Student: The target is Suppressor of tumorigenicity protein 13, from Acidobacteriaceae.

Target sequence: MSSVPAGWNDDKAFAASERAYFLHTEGRYEESLTLFKGLLSLYPGNAYYMDAIAAIYLALERPEAAVRMATDLLRSNPSHIQGLVRRSEAYISLGMSREAEADIQQLRRLGARDQAGRMALRLVTSRGPD

Starting binder: DRRRRRRRRRRRIIAAIRVLVFQAGHLQFLMDQSPGSNSPESRERYRIYKRMLQKVIEIIEFLLDLL

Tutor: All structures and binding outcomes here come from computation, not from experiment.

Student: What does H26R/L30I/I60L/E61T do?

Tutor: It ranks about the same, so the starting binder remains the baseline. Arg26 turns histidine's hydrogen bond with target Glu18 into a salt bridge, still lying against target Tyr21 and Tyr48. Ile30 and Leu60 preserve contact with target Phe14 and Met119, respectively, while Thr61 only grazes Met119.

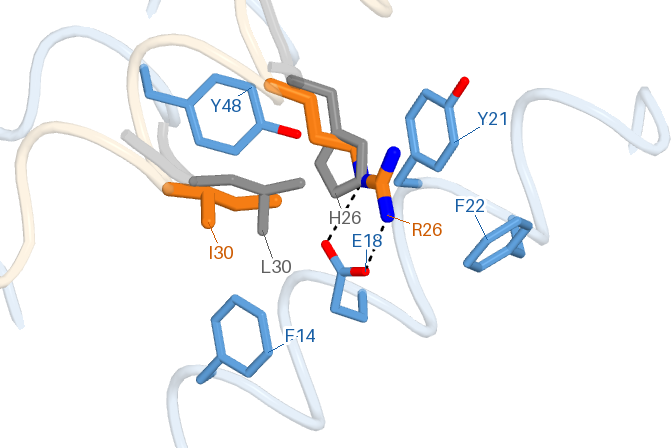
H26R/L30I, with old side chains gray, new ones orange, and target residues including Phe14, Glu18 and Tyr48 blue. Here and below, any dashes link polar atoms that lie close in one sampled model; the discussion ignores those that don't recur across predictions.

Student: And F22Y/I57P/L64I/D65E?

Tutor: This candidate ranks far worse. In the baseline, binder Phe22 nestles among target Tyr21, His24, Phe36, Ala52 and Ala55. On the second helix, Ile57 meets target Met119, while Leu64 and Asp65 engage target Arg122. The candidate cannot be placed reliably. Proline may disrupt that helix, but no substitution is isolated.

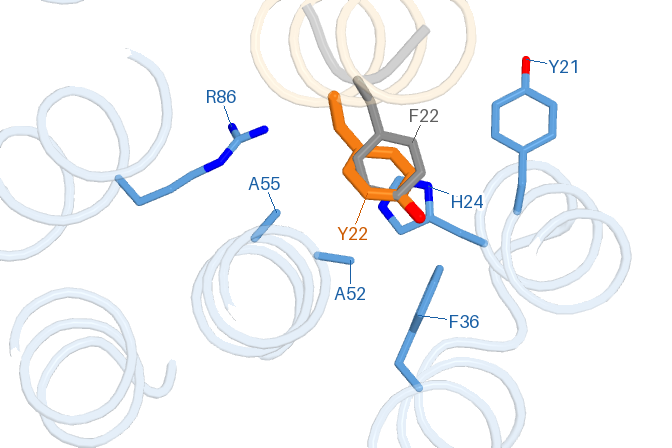
F22Y beside target Tyr21, His24, Phe36, Ala52 and Ala55.

Student: How about I14Y/Q23K/H26Y/K50A?

Tutor: It ranks better and becomes the baseline. On the first helix, Ile14 has no lasting contact, whereas Tyr14 rests against target Leu123 and Arg127 and hydrogen-bonds to Glu89 and the Leu123 backbone. Lys23 meets target Tyr21 more fully than glutamine does. Tyr26 trades the hydrogen bond to target Glu18 for packing, and position 50 stays off the interface. Added buried surface may explain the shared gain.

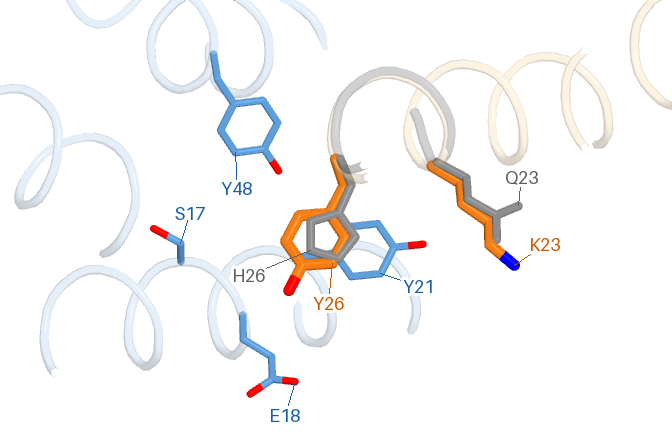
H26Y/Q23K near target Ser17, Glu18, Tyr21 and Tyr48.

Student: What happens with F22Y/L67S?

Tutor: The pair is computed to be strongly unfavorable. Tyr22 loses phenylalanine's contacts with target Phe36 and Ala52, suggesting that a hydroxyl fits poorly in this largely nonpolar pocket. Ser67, at the binder's end, gives up only a faint touch on target Ser126.

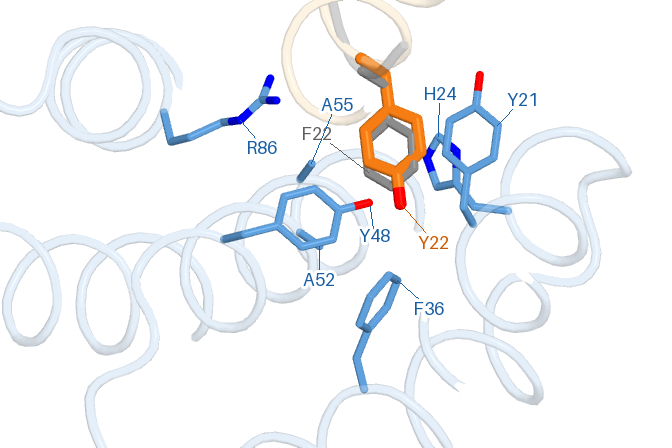
F22Y among target Tyr21, His24, Phe36 and Ala52.

Student: And G25M/L30F?

Tutor: That ranks far worse. Gly25 only skims target Tyr48 and Gln82, while Met25 lies against Tyr48 and Asp51, and binder Tyr26 loses its Tyr48 contact. Methionine may crowd a tight polar spot. Phe30 still meets target Phe14, though it could share the blame.

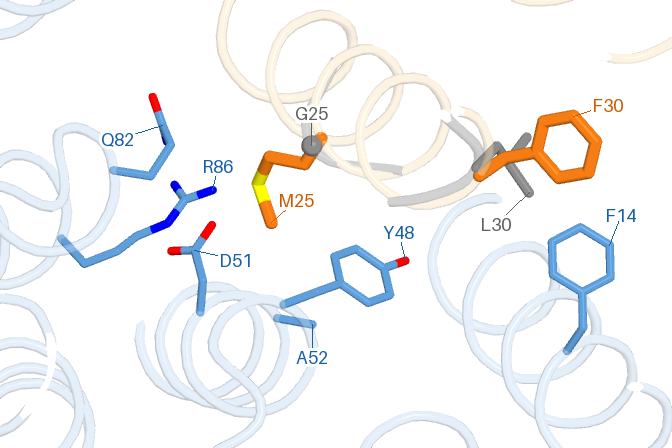
G25M/L30F with target Phe14, Tyr48, Asp51 and Gln82.

Student: How does Y26N/I60L fare?

Tutor: Far worse than the baseline, with no dependable placement. Ile60 touches target Met119, and leucine is tolerated there in the first candidate. Suspicion therefore falls on Asn26, probably too short to cover target Glu18, Tyr21 and Tyr48 as tyrosine does.

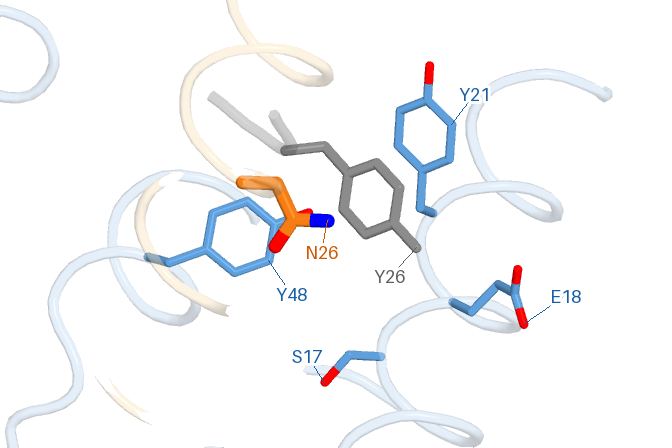
Y26N overlaid on the baseline pose, near target Glu18, Tyr21 and Tyr48.

Student: What about K23W/F29M?

Tutor: It is computed to be highly unfavorable. Baseline Lys23 leans on target Tyr21, and Phe29 on target Ser17, Tyr48 and Tyr49. Bulk at 23 or the missing ring at 29 could hurt, but the new arrangement is too uncertain to tell.

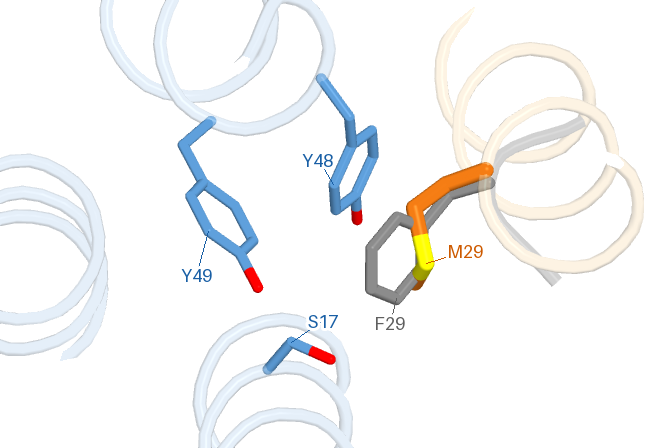
F29M beside target Ser17, Tyr48 and Tyr49.

Student: And R18K/F22M?

Tutor: This one ranks worse. Lys18, like arginine, leaves a positive charge near target Arg127. Met22 retains only target His24 and Ala52, so a flexible chain seems to fill the pocket less well than the ring.

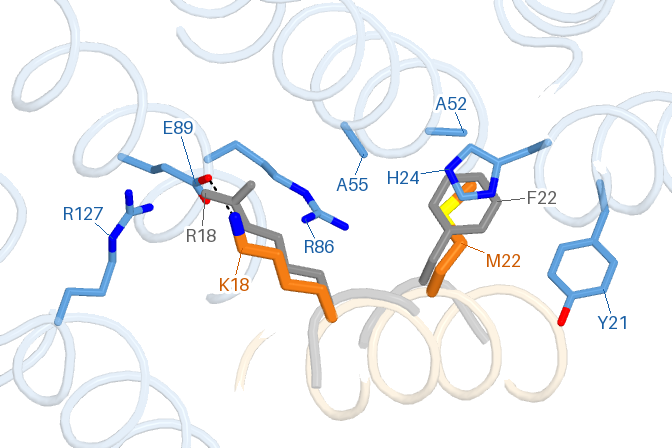
F22M/R18K with target Tyr21, His24, Ala52 and Arg127.

Student: What comes of F22M/F29D/E61Q/D65E?

Tutor: It ranks far worse, and its position on the target is unresolved. Both phenylalanines go, and Asp29 would bring charge against target Tyr48 and Tyr49, which is probably costly. The milder swaps affect Glu61, which contacts target Gln115 and Met119, and Asp65, which pairs with target Arg122.

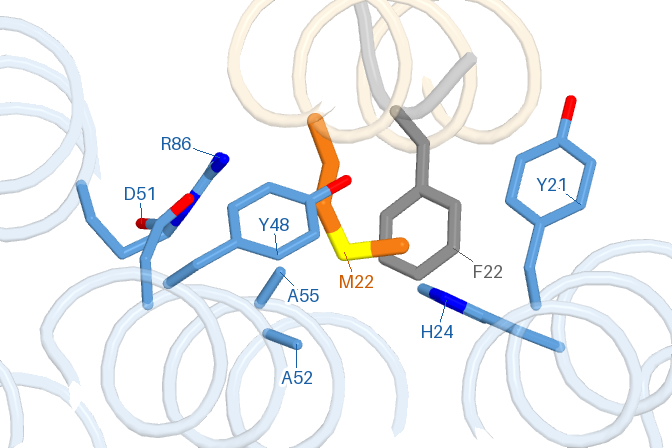
F22M near target Tyr21, His24, Ala52 and Ala55.

Student: And Y14F/F22L?

Tutor: The combination is computed to be unfavorable. Binder Phe14 keeps packing against target Leu123 and Arg127 but lacks tyrosine's hydrogen-bonding hydroxyl. Leu22 no longer reaches target Phe36 or Ala55. Either loss could matter.

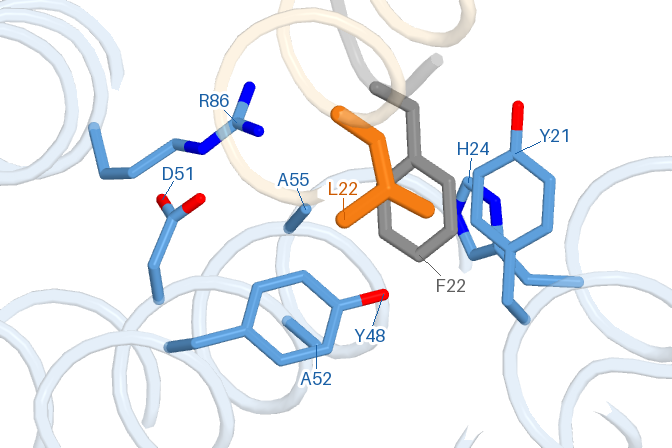
F22L beside target Tyr21, His24, Ala52 and Ala55.

Student: How does R11E/R18A/V21R/Q33I compare?

Tutor: It ranks roughly level and is not kept. Ala18 removes a like charge near target Arg127. Where Val21 makes only glancing contacts, Arg21 hydrogen-bonds to target Gln82 and forms a salt bridge with Glu89, but approaches positive Arg86. Ile33 gains target Phe14, and position 11 stays clear. Binder Tyr14 shifts its hydrogen bonds from target Glu89 and Leu123 to Ser126, so gains and costs may cancel.

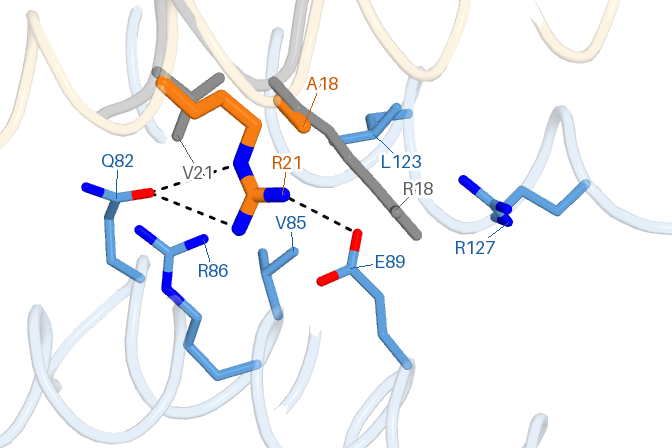
V21R/R18A with target Gln82, Arg86, Glu89 and Arg127.

Student: What about R11E/D65R?

Tutor: It ranks worse. Glu11 again has no steady partner, while Arg65 forfeits aspartate's salt bridge with target Arg122. That charge reversal is the likelier cause, although binder Tyr14 also moves from target Glu89 and Leu123 to Ser126.

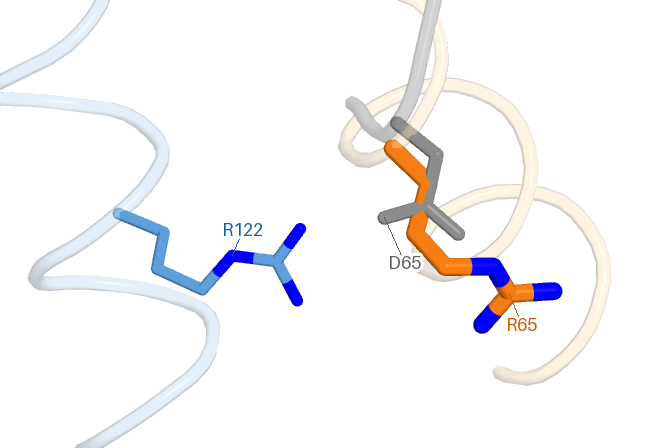
D65R opposite target Arg122.

Student: And R10W/Y14M?

Tutor: The ranking is essentially unchanged, so the baseline stays. Arg10 hydrogen-bonds to the backbone of target Ser126; Trp10 bonds to Ser126 and the Arg127 backbone and lies along Arg127, Gly128 and Pro129. This may compensate for Met14, which keeps only tyrosine's packing against target Leu123.

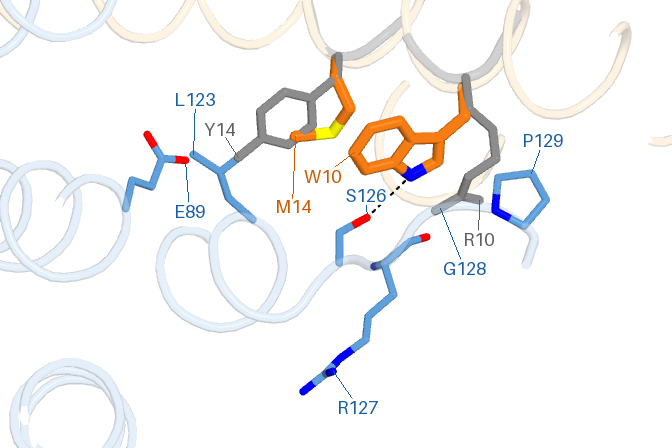
R10W/Y14M along target Leu123, Ser126, Arg127 and Pro129.

Student: What does Y14N/F22M/I57L/E61D give?

Tutor: A far worse ranking. Asn14 loses target Leu123 and Glu89 while bonding to Asp130, and Met22 loses target Ala55. Leu57 holds on to target Met119, and Asp61 exchanges Gln115 and Met119 for a salt bridge with target Arg122. The new polar contacts apparently cannot make up for the lost rings.

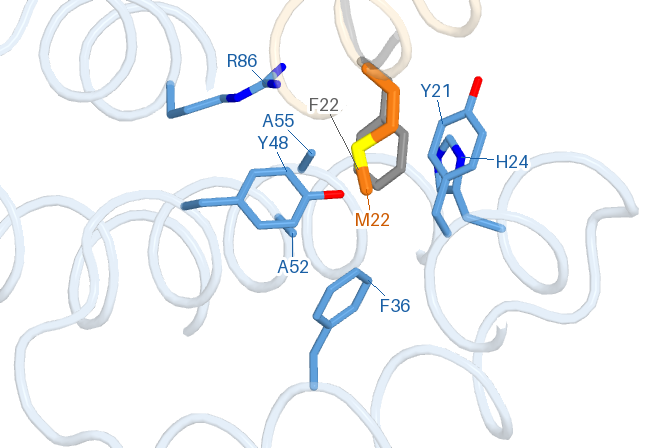
F22M among target Tyr21, His24, Phe36 and Ala55.

Student: And F22L/I60L?

Tutor: This pair is computed to be unfavorable. Leu60 keeps target Met119, but Leu22 touches only target His24 and Thr25, abandoning most of the pocket. That looks like the main cost, though binder Tyr14 also loses target Glu89 and Leu123.

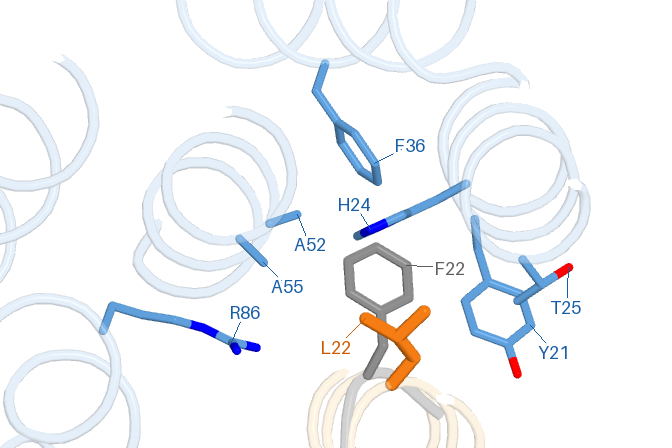
F22L with target His24, Thr25, Phe36 and Ala55.

Student: How about V21S/G25S?

Tutor: It ranks better, and both substitutions are kept. Valine and glycine hardly engage the target here. Ser21 hydrogen-bonds to target Gln82 and Arg86, while Ser25 bonds to both of those and Asp51 and rests against Tyr48. Binder Phe22 also reaches target Ile56, and Tyr14 moves its hydrogen bonds to target Ser126. Small hydroxyl side chains seem to satisfy the polar patch without crowding it, though neither serine is assessed alone.

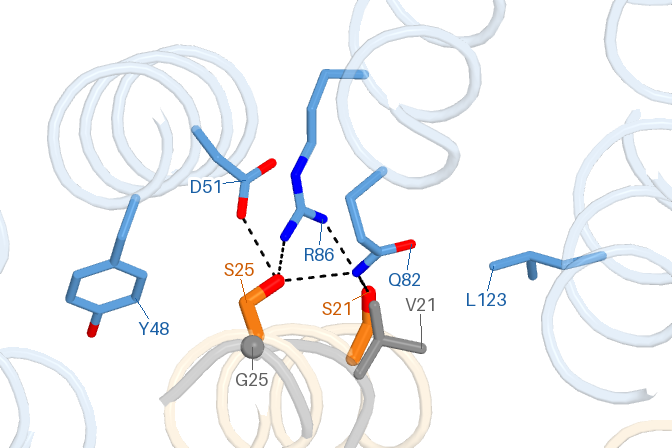
G25S/V21S beside target Tyr48, Asp51, Gln82 and Arg86.

Student: Which design is best overall?

Tutor: The one carrying I14Y/V21S/Q23K/G25S/H26Y/K50A, which ranks better than the start and has a confidently predicted interface.

Final binder: DRRRRRRRRRRRIYAAIRVLSFKASYLQFLMDQSPGSNSPESRERYRIYARMLQKVIEIIEFLLDLL

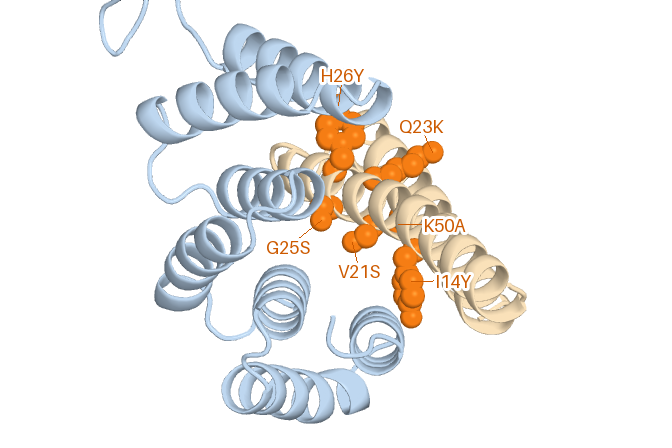
The final complex, with the target pale blue, the binder pale orange and the substituted side chains as orange spheres.

Student: So what does this target want from a binder?

Tutor: On the binder's first helix, the predictions favor Phe22 in the pocket around target Phe36 and Ala52. Every candidate with tyrosine, methionine or leucine there ranks worse, though always alongside other substitutions. They also favor serines at 21 and 25 facing target Asp51, Gln82 and Arg86, a large residue such as tyrosine at 26, and Phe29 against target Tyr48. Tyr14 and Ile17 cover target Leu123, Lys23 meets target Tyr21, and Leu30 meets target Phe14.

On the second helix, the favored design keeps nonpolar Ile57, Ile60 and Leu64 along target Met119, Arg122 and Leu123, with acidic Asp65 opposite Arg122. With the caution that these substitutions come in groups, the predictions argue against bulk at 25, a short polar residue at 26, losing the ring at 29, proline at 57 and positive charge at 65.